How does a small helical protein grip a surface that mixes grease with charge? Our target, a bacterial HNH endonuclease, offers nonpolar side chains on its strands and short helices, with acidic and basic groups close by. A binder has to cover the former without stranding the latter away from water. Whenever we speak of an effect on binding, or of a structure, we mean something computed rather than measured.

Here is the target: MDERNFYDEREVTKNLTLMCPSCKQESSYPIRWKQRTKKSALPRGASEEDKKHFAVARSYMVRVDDLVACRKCRKRIEITGQSVVLSAGAAAPQGDVDPDTFFNR

And here is our starting minibinder, 80 residues long: HRPISRREFIRELEIAAVEFRAFLEVYLPARGRSIKGAPKIVEELRDRYVDMLLREARREYGIDDRKLVRSVLVKFLAAQ

Backbone model:
Amino acid sequence: MDERNFYDEREVTKNLTLMCPSCKQESSYPIRWKQRTKKSALPRGASEEDKKHFAVARSYMVRVDDLVACRKCRKRIEITGQSVVLSAGAAAPQGDVDPDTFFNR
Amino acid sequence: HRPISRREFIRELEIAAVEFRAFLEVYLPARGRSIKGAPKIVEELRDRYVDMLLREARREYGIDDRKLVRSVLVKFLAAQ
């Protein structure tokens, strides 16, 4: 099962302060993220292995934007850093899963 | 094989790294360990997960770059 089926997805915007490498101006930019929120339950047809993977799944966000145009000079600013982060306030999953189950997809 | 850009592939590896960390946060405390307190166990489990991800990358994308896959996981775990 595609693990994207474990989540509901919506777009959120978060501001990020970036310095333009050309003109050295720092500004705040609205950056788009996809929030992937763990579902309350798997859809029908999930295998027992899918259920074990779902038990350890965590909500997370994926950054959609990789570039912005500088507010002053309009040159490209590359957004660096990690593009996938755990969602704020997400509790650690509970249960136990062995490596053989988790690593067999 | 499905087409994928390098940037998109790295992003998928970062998603996989989140899943691996979530696994460690369940697996290790159940055994009285932590990620920081069990570096050899984490390294061994990471390398097994890299092998799985590499098998998937070969199958789905025709990508056979173990060094890249491993480096993304190592960097992600160090940053968290």
């Amino acid at each position: 099962m595609d693990e994207r089926n474990f989540y509901d997805e919506r777009e959120v915007t978060k501001n990020l302060t970036l310095m333009c490498p050309s003109c050295k101006q720092e500004s705040s930019y609205p950056i788009r993220w996809k929030q992937r929120t763990k579902k309350s339950a798997l859809p029908r047809g999930a295998s027992e292995e899918d259920k074990k993977h779902f038990a350890v799944a965590r909500s997370y966000m994926v950054r959609v934007d990789d570039l912005v145009a500088c507010r002053k000079c309009r040159k490209r600013i590359e957004i660096t850093g990690q593009s996938v982060v755990l969602s704020a306030g997400a509790a650690a999953p509970q249960g136990d899963v062995d490596p053989d189950t988790f690593f067999n997809r | 094989h499905r087409p994928i850009s390098r940037r998109e592939f790295i992003r998928e590896l970062e998603i996989a790294a989140v899943e691996f960390r979530a696994f460690l946060e369940v697996y290790l405390p159940a055994r009285g360990r932590s990620i920081k307190g069990a570096p050899k166990i984490v390294e061994e489990l990471r390398d097994r997960y890299v092998d799985m991800l590499l098998r998937e990358a070969r199958r789905e994308y025709g990508i056979d770059d173990r060094k890249l896959v491993r480096s993304v996981l190592v960097k992600f775990l160090a940053a968290q």

Each trial makes a mutation in the incumbent, the best binder so far, and is judged against it.

## Trial 1: Y27F

Binder Tyr27, in the first helix, rests on target Pro99, and Y27F removes its hydroxyl. Predicted affinity hardly moves, so tyrosine stays. The new ring still meets Pro99, suggesting that the hydroxyl adds little.

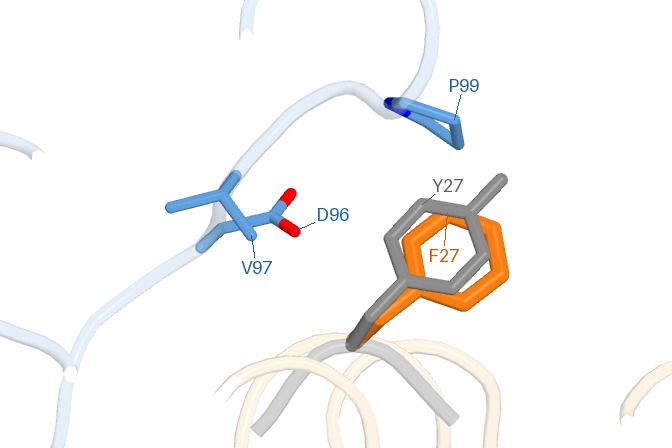
Y27F, with the old side chain gray, the new one orange, and target Asp96, Val97 and Pro99 blue. Each close-up shows one of several predicted models, with close polar atoms joined by dashes; the text follows the consensus of the predictions, so the two can differ.

## Trial 2: R21Y

On the same helix, Arg21 has no lasting contact with the target. With R21Y, computed binding goes up sharply, and we have a new incumbent. The tyrosine lies against target Leu86, so the likely benefit is that an idle position now covers a nonpolar patch of strand.

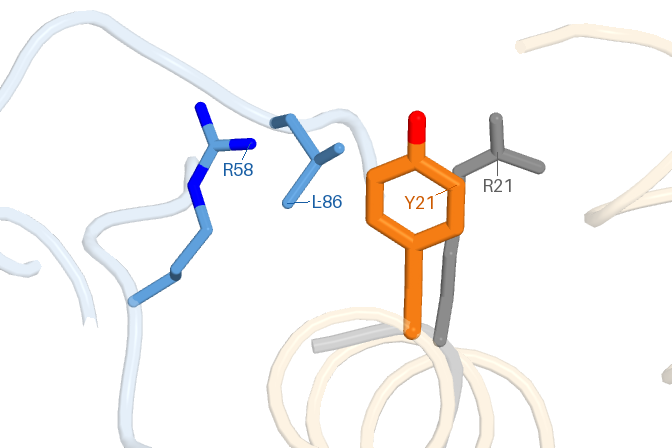
R21Y beside target Arg58 and Leu86.

## Trial 3: E14P

E14P replaces a glutamate that touches target Gln82 and hydrogen-bonds to Ser83 and the Val84 backbone. Predicted affinity falls, and we keep Glu14. Proline retains only a contact with Val84. Lacking a backbone amide hydrogen, it probably disturbs the first helix, where other residues also lose contacts.

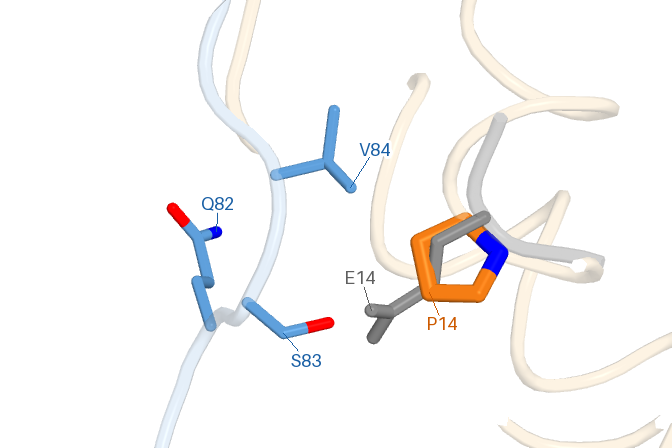
E14P with target Gln82, Ser83 and Val84.

## Trial 4: A38N

A38N alters a binder loop, where Ala38 has no regular target partner. Computed binding is essentially unchanged, and the incumbent stands. Asparagine finds no partner either, presumably being too far away.

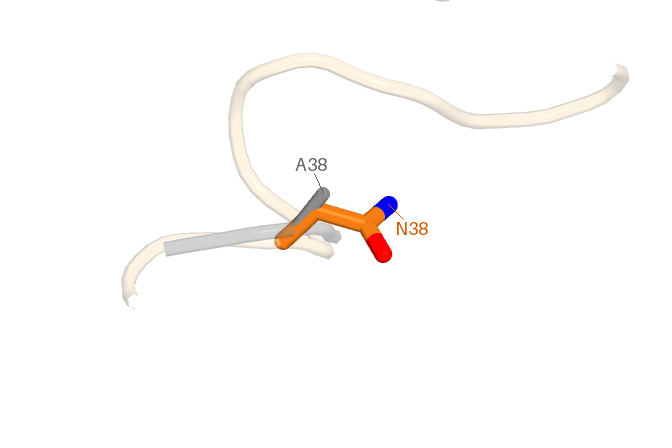
A38N, with no target residue near enough to show.

## Trial 5: F76Y

In the binder's third helix, Phe76 grazes target Gln82, Val84 and Leu86. Adding a hydroxyl, F76Y, is expected to reduce affinity, so we leave it behind. Tyrosine makes the same light contacts, which don't explain the loss. Perhaps a polar group fits poorly here; binder Glu14 also gives up its hydrogen bonds to the target backbone.

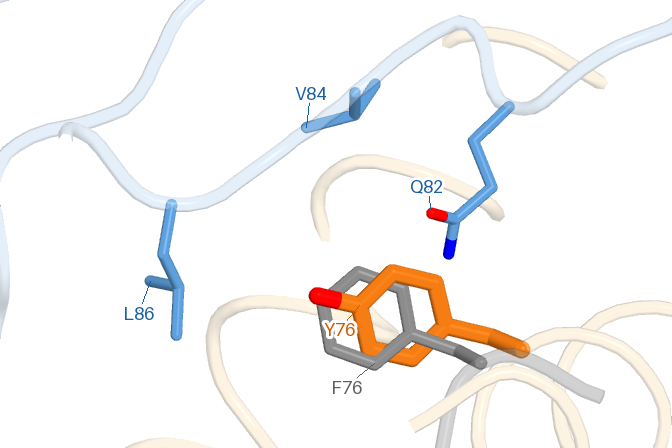
F76Y near target Gln82, Val84 and Leu86.

## Trial 6: F23I

Back on the first helix, Phe23 sits against target Val97, Pro99, Phe102 and Phe103. F23I brings a large predicted gain and joins the incumbent. Isoleucine keeps Phe102 and picks up target Val56, while binder Arg55 gains a hydrogen bond to the Phe103 backbone. The smaller, branched side chain may let the helices settle better, a reminder that fit can matter more than size.

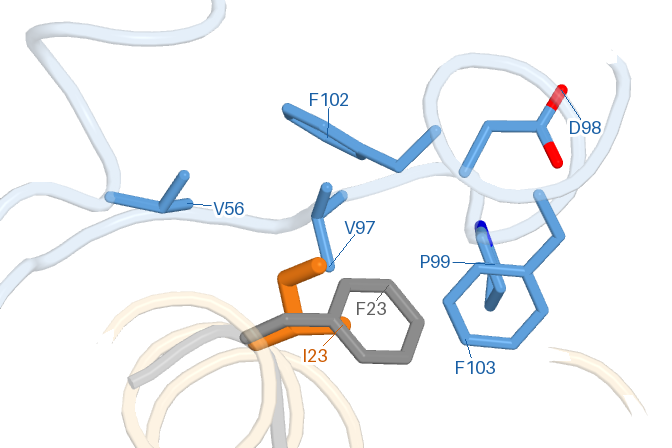
F23I among target Val56, Val97, Pro99, Phe102 and Phe103.

## Trial 7: I23D

Now I23D puts a carboxylate where isoleucine meets target Val56 and Phe102. Computed binding goes down steeply, and Ile23 remains. Aspartate touches target Val97 and Phe102 and even forms a salt bridge with Arg105. That pairing probably cannot repay the cost of stripping water from a charge in such oily surroundings.

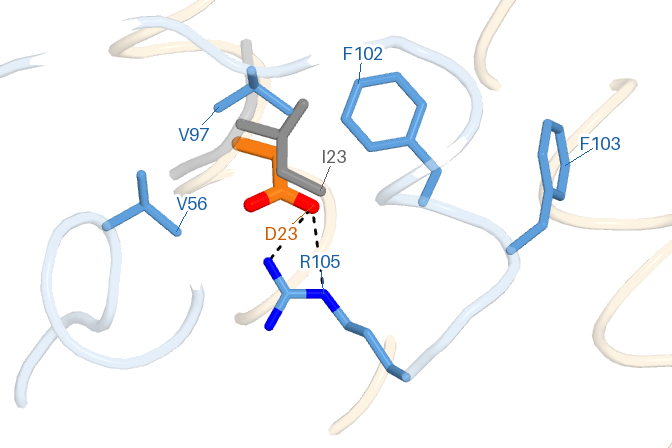
I23D with target Val56, Val97, Phe102 and Arg105.

## Trial 8: R7S

Binder Arg7 forms salt bridges with target Asp66 and Glu78, and R7S makes it short and neutral. Predicted affinity holds about level, so the incumbent stays. Serine only brushes Asp66. Salt bridges often yield little net energy when water competes for the charges, which may be the case here.

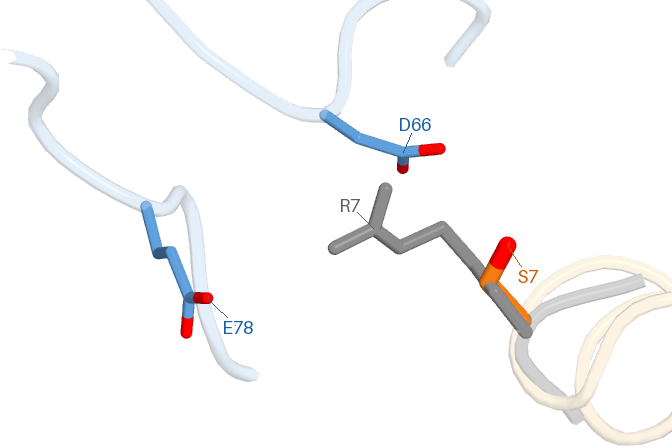
R7S near target Asp66 and Glu78.

## Trial 9: E56D

E56D shortens a second-helix glutamate that pairs with target Arg105. We see no real predicted gain or loss, and keep Glu56. Aspartate makes no sustained contact, so this bridge also looks dispensable.

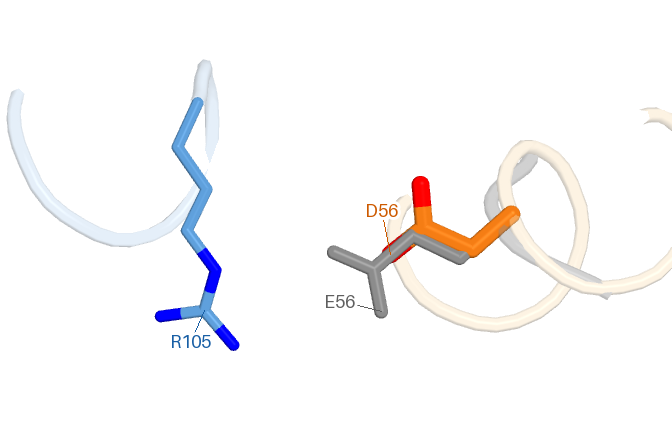
E56D and target Arg105.

## Trial 10: E25F

Binder Glu25, in the first helix, forms a salt bridge with target Arg58. With E25F, predicted affinity falls a long way, and the mutation is dropped. The ring finds no stable partner, and neighboring contacts shift. This charge pair may matter more than the others, though we cannot separate its loss from the cost of added bulk.

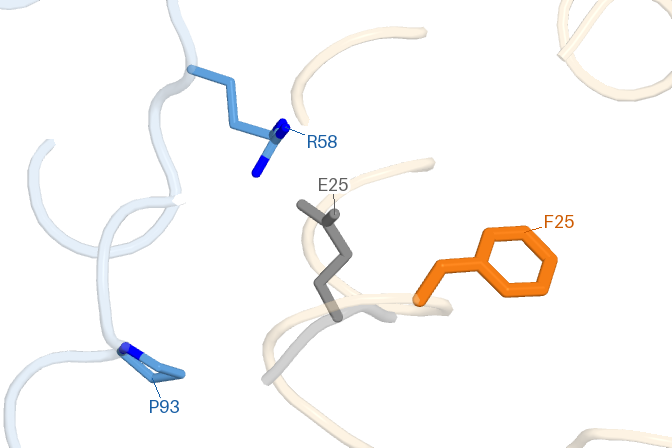
E25F with target Arg58 and Pro93.

## Trial 11: R11Y

R11Y replaces an arginine that leans on target Val62 and pairs with Asp66. The result is a predicted loss, so Arg11 stays. Tyrosine contacts target Val62 and Val84, but the salt bridge is gone. One possibility is that a broad, rigid ring sits awkwardly where a flexible chain fits.

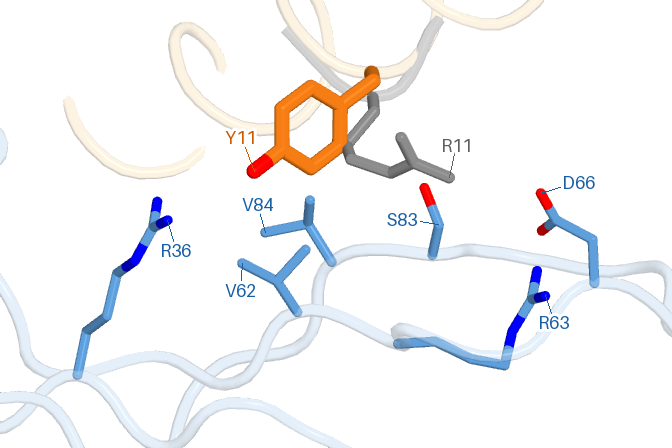
R11Y among target Val62, Asp66 and Val84.

## Trial 12: R11L

R11L takes the same arginine, with its contacts to target Val62 and Asp66, to leucine. Computed binding stays about where it is, as does the incumbent. Leucine keeps Val62 without the salt bridge, which points to shape, more than lost charge, as tyrosine's problem.

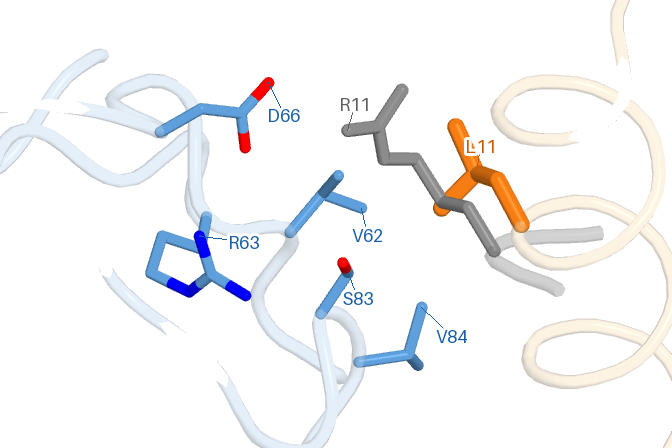
R11L among target Val62, Asp66 and Val84.

## Trial 13: F76T

F76T puts a small polar residue in place of the ring that skims target Gln82, Val84 and Leu86. Computed binding goes down, and we retain Phe76. Threonine has no persistent target contact. Both replacements here are more polar than phenylalanine, so a plain nonpolar ring seems useful despite its light touch.

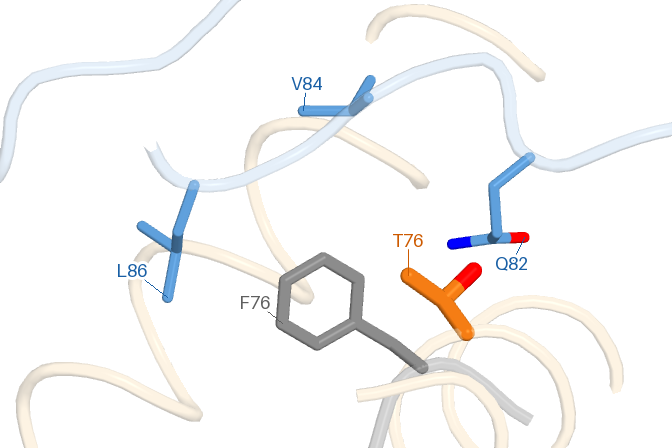
F76T near target Gln82, Val84 and Leu86.

## Trial 14: E14S

We return to binder Glu14 and its hydrogen bonds to target Ser83 and Val84. E14S is expected to leave affinity much the same, and is not carried forward. Serine simply touches Val84, as proline does. The hydrogen bonds thus appear optional, supporting the idea that proline's penalty comes from the helix backbone.

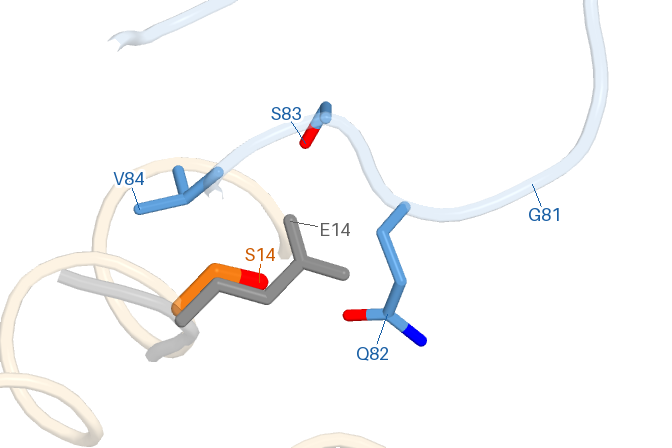
E14S beside target Gln82, Ser83 and Val84.

## Trial 15: R48E

In the second helix, binder Arg48 pairs with target Asp100 and lies on Phe103. R48E reverses the charge. Predicted affinity scarcely changes, and the incumbent holds. Glutamate still lies on Phe103, now with a like charge nearby in Asp100. Water may screen the repulsion.

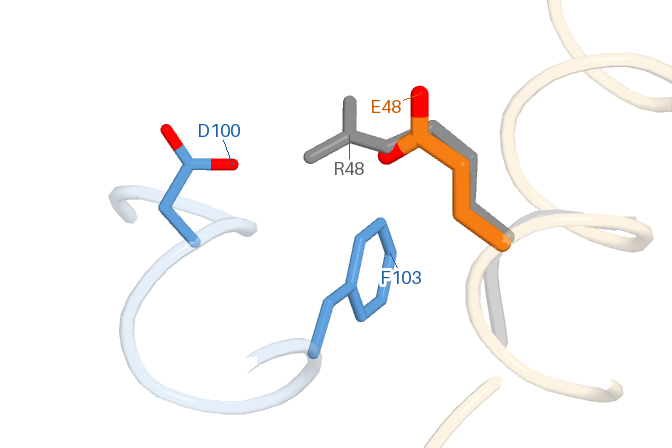
R48E with target Asp100 and Phe103.

## Trial 16: A22G

A22G removes a first-helix methyl group that rests on target Val56. The mutation is expected to enhance affinity, and we adopt it. Glycine makes only glancing contact with target Val56 and Arg58, while binder Glu25 now nestles against Arg58. Glycine usually costs helix stability, so extra room may be compensating, but the contacts don't settle the matter.

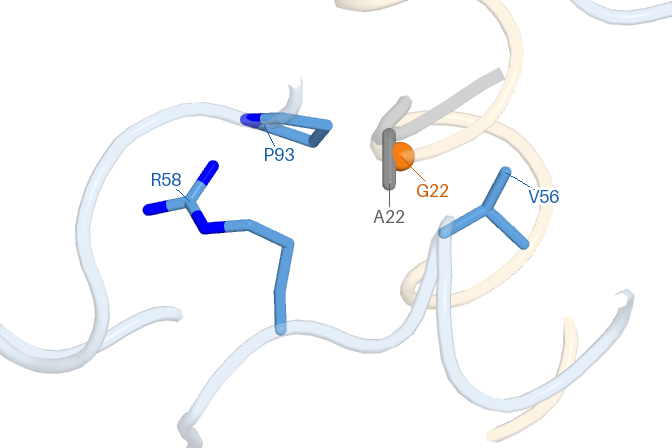
A22G near target Val56, Arg58 and Pro93.

## What this target wants

The best design carries R21Y, F23I and A22G, and its predicted binding is far stronger than that of the start.

Its sequence is: HRPISRREFIRELEIAAVEFYGILEVYLPARGRSIKGAPKIVEELRDRYVDMLLREARREYGIDDRKLVRSVLVKFLAAQ

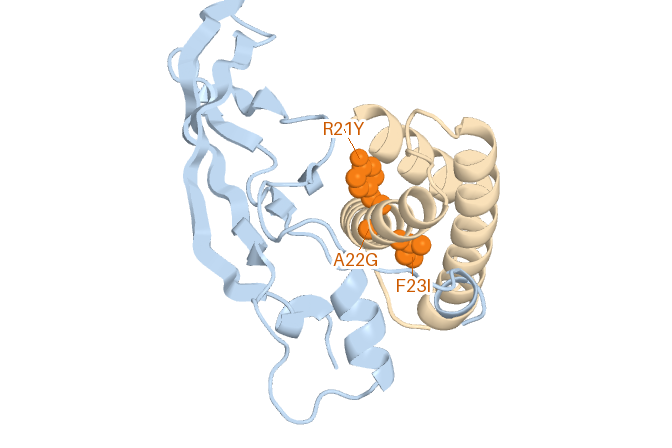
The final complex, with the target pale blue, the binder pale orange, and side chains that differ from the start as orange spheres.

The predictions favor a first helix whose side chains match the target's nonpolar patches in shape. They favor tyrosine at binder position 21 to cover target Leu86, a compact hydrophobe such as isoleucine at 23 against target Val56 and Phe102, and glycine over alanine between them. They also favor keeping binder Glu25 opposite target Arg58, and binder Phe76 beside target Val84 and Leu86.

Other polar contacts look negotiable, at least singly: computed binding tolerates serine at binder position 7 or 14, leucine at 11, glutamate at 48 and aspartate at 56. What the predictions tell us to avoid is tyrosine at 11, proline at 14, a more polar residue at 76 and, above all, aspartate at 23 or phenylalanine in place of the acid at 25.